The site considered here on the ribosomal silencing factor RsfS poses a mixed chemical problem. Aliphatic and aromatic side chains from helices, strands and a loop lie among charged groups and exposed backbone, so a binder must cover nonpolar surface without stranding polar atoms away from water. The starting design is a 90-residue minibinder. All structures and effects on binding described here are computed, not measured.

Target sequence: MAGVSGDTELIKNMIVSIIDQNKGHDIVTFDVQNKTIIAKYMIIASGDSSRHVKALAEHVIKSLKPHDKADVEGMDEGNWVIVNFQGIMVHIFRPEVREYYKIEELWN

Starting binder sequence: MISESSKEKAKDLIERFEDLLSLLKSNKDDKEKKREIKEEIKELVEEMIELVASSKFLIKMALILLPLKVPPIILFKNFLKEFKSFVENN

Predicted structure:
Amino acid sequence: MAGVSGDTELIKNMIVSIIDQNKGHDIVTFDVQNKTIIAKYMIIASGDSSRHVKALAEHVIKSLKPHDKADVEGMDEGNWVIVNFQGIMVHIFRPEVREYYKIEELWN
Amino acid sequence: MISESSKEKAKDLIERFEDLLSLLKSNKDDKEKKREIKEEIKELVEEMIELVASSKFLIKMALILLPLKVPPIILFKNFLKEFKSFVENN
Repeated sequence: MAGVSGDTELIKNMIVSIIDQNKGHDIVTFDVQNKTIIAKYMIIASGDSSRHVKALAEHVIKSLKPHDKADVEGMDEGNWVIVNFQGIMVHIFRPEVREYYKIEELWN
Repeated sequence: MISESSKEKAKDLIERFEDLLSLLKSNKDDKEKKREIKEEIKELVEEMIELVASSKFLIKMALILLPLKVPPIILFKNFLKEFKSFVENN
């Protein structure tokens, strides 16, 4: 599945939909294919609590299992969970953590 | 535009960075040791940004990760990947 941008965009859209359906909020997507080699898309979203952030991440990870394994970091604490899958980087934050680190500024 | 001597220094920094990432993997269950290793990687990032001062993107990445007490490992891996790409292309 490497190099098929249509499939990656569909998976990106699926991830956004899952986060939205599970009440994640402030969802932002960046197409970064021409800006960096680390990802094709970056998705940033917020959950209301550490438990909600973890639940959002679990829903995303579960949806990805039919395709391949995802790399996950931050699940134990639930303040900032990163899910990395085939050129899609998903960042799920508690709102105050998101505001503090402002990772969206990479794309300015 | 990176000089040949800067490219040799970059290769040394990359090797040391990769060694520390391997050490993080070997110590994944030891929180205090991971914290110490991450501080060493942050010191390397400070040296590395001197070589790539013309890259606003790498400077921005460094500005995000250096203030973190315990940066996620993915951020370090991403910085290294971009650093390598910059050195290769300049």

Each mutant is built on the working design, the best design up to that point.

## Mutant 1: F57D

Relative to the starting design, F57D is predicted to weaken the interaction with the target. F57, in binder helix 3, rests against target T36, L106 and W107. The mutant cannot be placed reliably, but a short, charged side chain probably suits this largely nonpolar patch poorly.

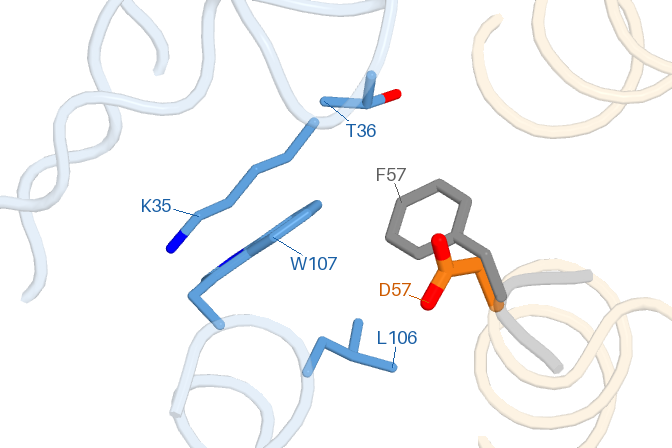
F57D is shown with the old side chain in gray, the new one in orange, and target K35, T36, L106 and W107 in blue. These views use one predicted model apiece and draw its polar contacts as dashes; the text counts only contacts that most of the models share.

## Mutant 2: K81P

If K81P is introduced, binding is expected to weaken. K81, in binder helix 4, lies against target I37, and the mutant's binding geometry is uncertain. Proline lacks a backbone amide hydrogen and may distort the helix.

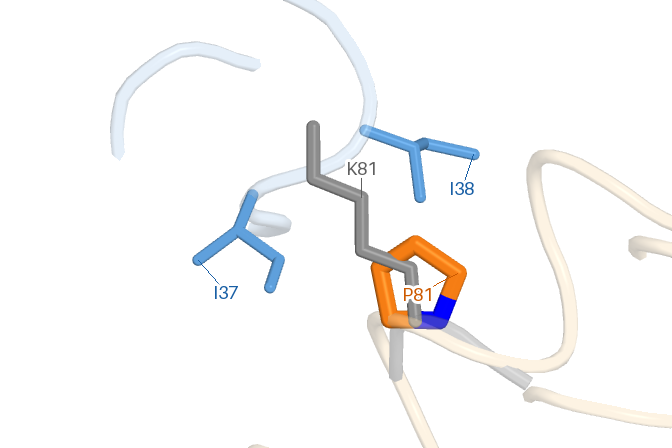
K81P is superimposed on the earlier design's pose, beside target I37 and I38.

## Mutant 3: E82Y

Should the binder carry E82Y, its predicted affinity falls. Binder E82, in helix 4, contacts target T36 and I38 and hydrogen-bonds to T36 and the I37 backbone. No dependable model of the mutant complex emerges, though a phenol is unlikely to reproduce the carboxylate's bonding.

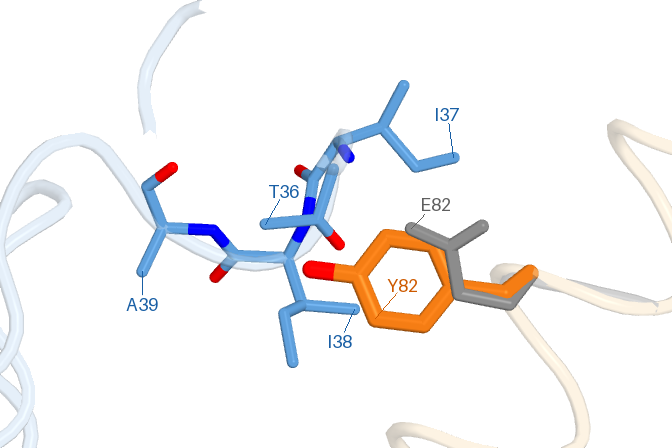
E82Y is overlaid on the earlier design's pose, with target T36, I37, I38 and A39.

## Mutant 4: M61L

Relative to the working design, still the starting sequence, M61L makes the modelled interaction weaker. M61, in binder helix 3, meets target L106. Branched leucine may fit less easily than flexible methionine, but its contacts are too uncertain to confirm this.

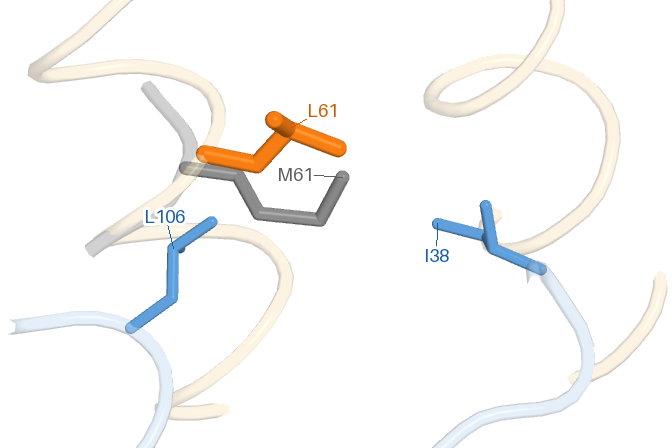
M61L is shown with target I38 and L106.

## Mutant 5: P67K+V70K

If P67K+V70K is introduced, binding is predicted to improve. Neither original residue contacts the target steadily. K67, in binder helix 3, now lies against target Y100 and Y101 and hydrogen-bonds to the Y100 backbone, while K70 in the following loop only grazes target E77. Binder L75 also gains contact with target I82.

Lysine's methylene chain suits aromatic rings and its amine suits a backbone carbonyl, although neither replacement is tested alone. Both enter the working design.

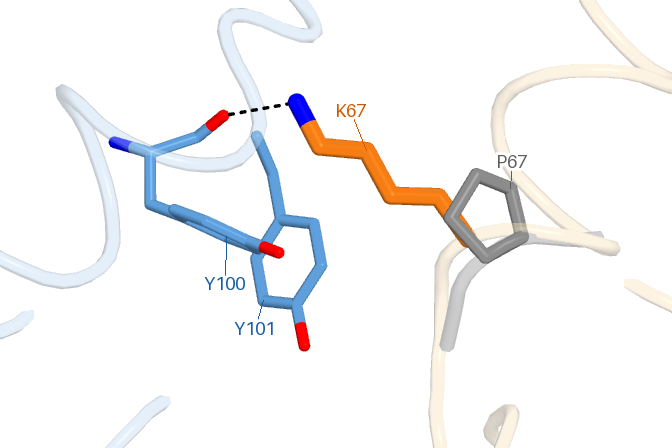
P67K is shown with target Y100 and Y101.

## Mutant 6: I74L

Should the binder carry I74L, its computed affinity falls. I74, early in binder helix 4, touches target I82 and makes a backbone hydrogen bond to target E73. Leucine keeps both and adds packing against E73, so the contacts do not explain the loss.

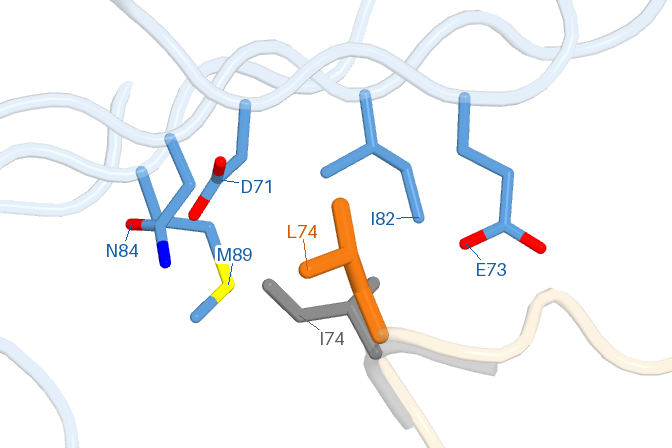
I74L is shown with target D71, E73, I82, N84 and M89.

## Mutant 7: L75A

Relative to the working design, L75A weakens the predicted interaction. L75, in binder helix 4, covers target W80 and I82, whereas alanine makes no lasting contact. A methyl group appears too short to reach this hydrophobic strand surface.

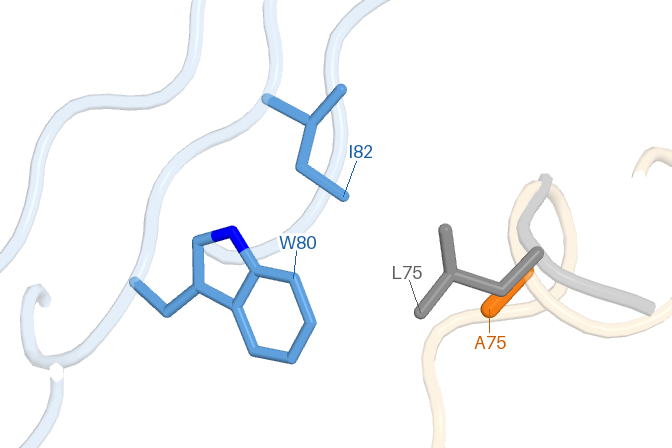
L75A is shown with target W80 and I82.

## Mutant 8: F57L

If F57L is introduced, modelled binding improves greatly. Leucine meets the same target residues as phenylalanine: T36, L106 and W107. Elsewhere, binder I74 gains contact with target D71, and binder S85 with target I37. A smaller side chain that remains hydrophobic may let the binder settle more closely. F57L is carried forward.

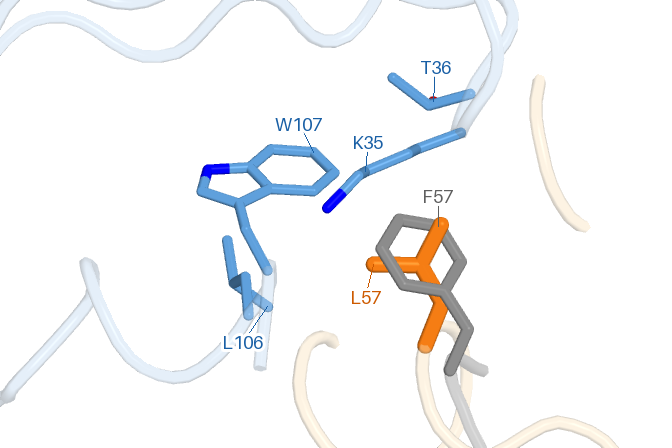
F57L is shown with target K35, T36, L106 and W107.

## Mutant 9: I64V+L75K

Should the binder carry I64V+L75K, its predicted affinity falls sharply. I64, in binder helix 3, contacts target I103 and L106, and binder L75 contacts target W80 and I82. How the mutant would dock is unclear. Valine shortens one hydrophobic side chain and lysine puts a charge in place of the other, so either or both could be responsible.

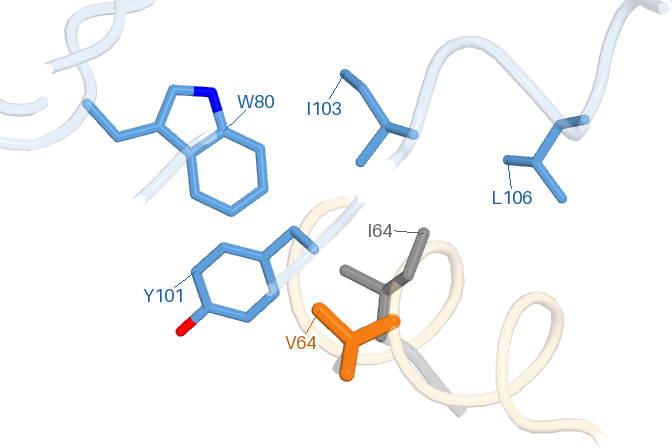
I64V is shown with target W80, Y101, I103 and L106.

## Mutant 10: N78A

Relative to the working design, N78A makes the computed interaction much stronger. At this position in binder helix 4, both residues sit against target I38, but with alanine, binder I74 also reaches target V72 and N84. Removing a polar amide from a nonpolar contact plausibly lowers the cost of shedding water and lets the helix approach the strands. N78A joins the working design.

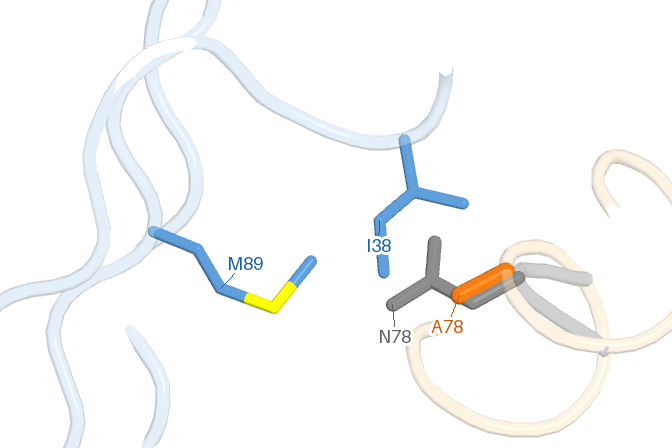
N78A is shown with target I38 and M89.

## Mutant 11: I73L

If I73L is introduced, binding is expected to stay about the same. Binder residue 73, at the start of helix 4, hydrogen-bonds to target E73 through its backbone, which leucine preserves. Binder P72 loses contact with target I82 at no evident cost. The working design keeps I73.

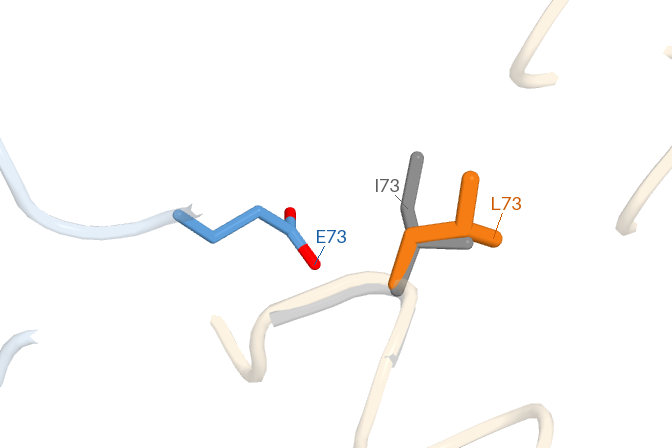
I73L is shown with target E73.

## Mutant 12: K69G+I73Y

Should the binder carry K69G+I73Y, its predicted affinity holds steady. Binder loop position 69 has no persistent target contact as lysine or glycine, and binder Y73 retains the backbone bond to target E73. Neither side chain appears to contribute much, and the pair is not adopted.

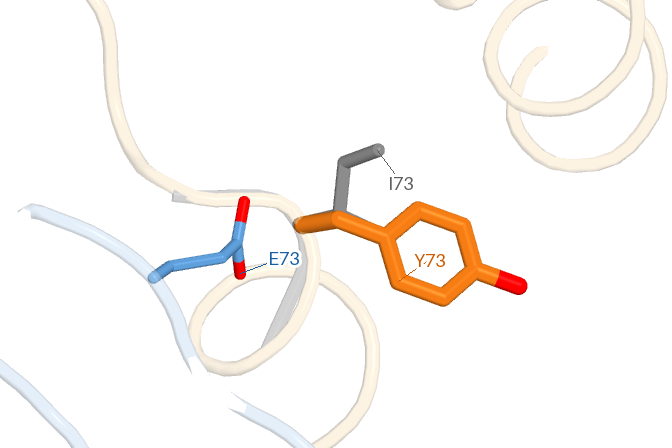
I73Y, one replacement of the pair, is shown with target E73.

## Mutant 13: K25E

Relative to the working design, K25E makes the modelled interaction neither stronger nor weaker. This position in binder helix 1 lies away from the target, which probably explains why reversing its charge is tolerated. Binder M61 gains packing against target L106 without apparent benefit, and K25 stays.

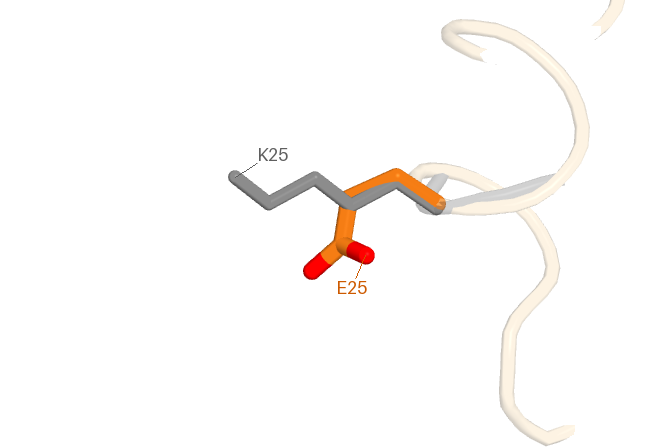
K25E is shown with no target residue near enough to draw.

## Mutant 14: M61A+K81F

If M61A+K81F is introduced, predicted binding weakens severely. Binder M61 by now only brushes target I38 and L106, and alanine keeps just a faint contact with L106. Binder K81 rests against target I37, whereas phenylalanine merely skims I37 and I38. Poorer packing at either position may contribute, but the two effects cannot be separated.

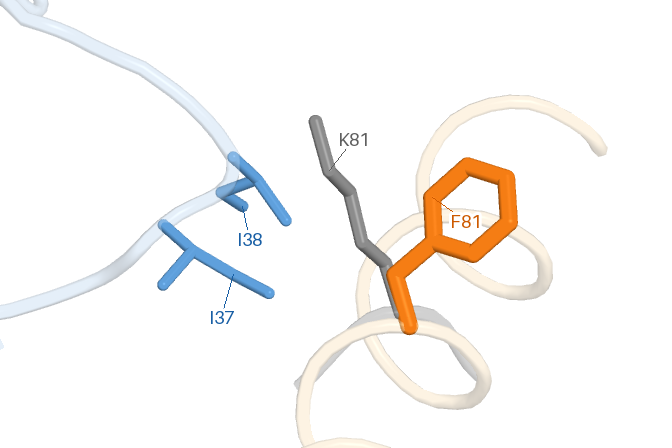
K81F is shown with target I37 and I38.

## Mutant 15: I73Y

Should the binder carry I73Y alone, its computed affinity is essentially unchanged. The backbone bond to target E73 persists, while binder P72 loses contact with target I82. Isoleucine, leucine and tyrosine behave alike here, suggesting that the main chain does the work. I73 is retained.

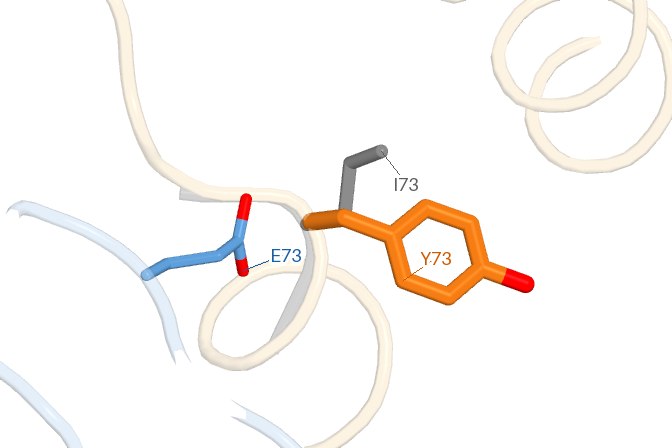
I73Y is shown with target E73.

## Mutant 16: I74T

Relative to the working design, I74T makes the predicted interaction weaker. Binder I74 spans target D71, V72, E73, I82 and N84. Threonine keeps the backbone bond and adds a hydrogen bond to target E73, but packs only against I82.

Nearby, binder L75 loses target I82, binder P72 shifts from target E73 to W80, and binder M61 gains target L106. The new polar bond apparently fails to repay the lost packing.

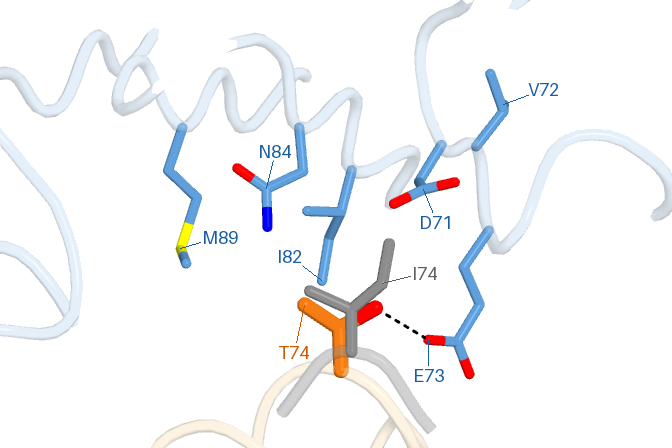
I74T is shown with target D71, V72, E73, I82, N84 and M89.

## Mutant 17: L57D+L68M

If L57D+L68M is introduced, binding is expected to weaken greatly. Binder L57 lies against target L106 and W107, whereas aspartate scarcely reaches L106. In the binder loop, M68 keeps leucine's contacts with target W80 and Y101. Binder K60 loses its hydrogen bond to the target E105 backbone, although binder M61 and E82 gain contact with target L106 and I38, respectively.

Given the F57D result, aspartate is the likelier cause, but L68M is not tested separately.

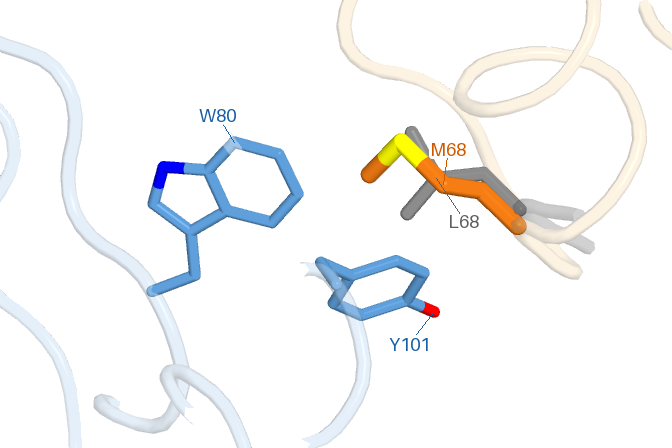
L68M is shown with target W80 and Y101.

## Mutant 18: A78L

Should the binder carry A78L, its modelled affinity falls steeply. Leucine keeps the contact with target I38 and extends to target M89, while binder I74 loses target N84. Together with N78A, this suggests that space is limited here and that a larger side chain, even a nonpolar one, props helix 4 away from the strands.

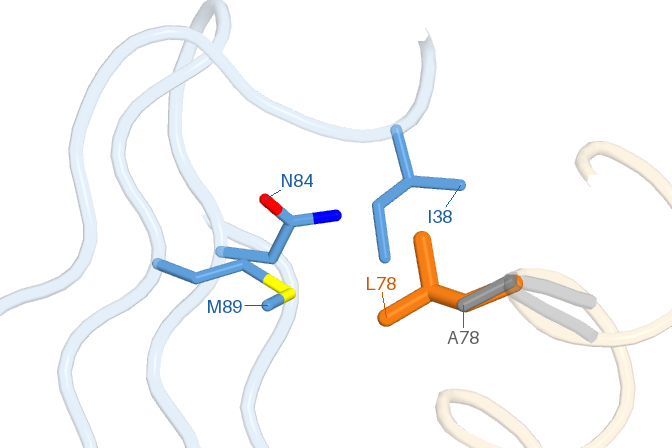
A78L is shown with target I38, N84 and M89.

## The final design

The best design overall carries F57L+P67K+V70K+N78A. It is predicted to bind far better than the starting design, and its interface is modelled with confidence.

Final binder sequence: MISESSKEKAKDLIERFEDLLSLLKSNKDDKEKKREIKEEIKELVEEMIELVASSKLLIKMALILLKLKKPPIILFKAFLKEFKSFVENN

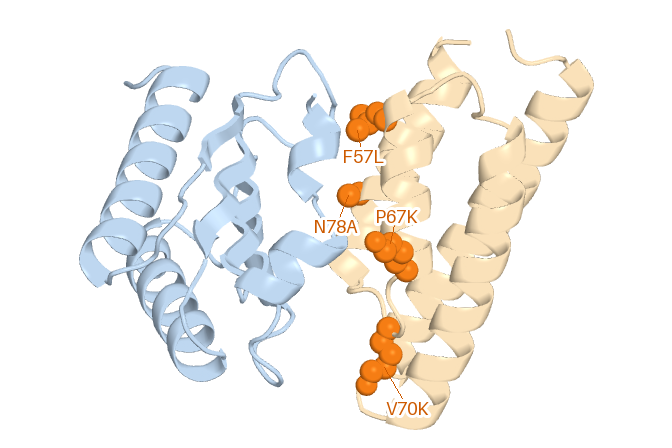
The final complex is shown with the target in pale blue, the binder in pale orange, and side chains that differ from the start as orange spheres.

## What RsfS asks of a binder

The predictions favor hydrophobic side chains of closely matched size. Against target L106 and W107, binder position 57 does best with leucine among the residues tried. On the target strands, isoleucine is preferred at binder position 74 and leucine at 75, with a small alanine at 78 facing target I38. Binder I64 and L68 extend this nonpolar face, though neither is varied alone.

Around that face, the models favor binder E82 bonded to the target T36–I37 loop, binder K81 against target I37, and methionine over leucine at binder position 61. Binder K67 beside target Y100 and Y101 is supported only together with K70. Binder position 73 contributes through its backbone and tolerates the replacements tried, as do positions 25 and 69.

The predictions argue against aspartate at binder position 57, leucine or threonine at 74, truncation and possibly charge at 75, bulk at 78, proline at 81 and tyrosine at 82.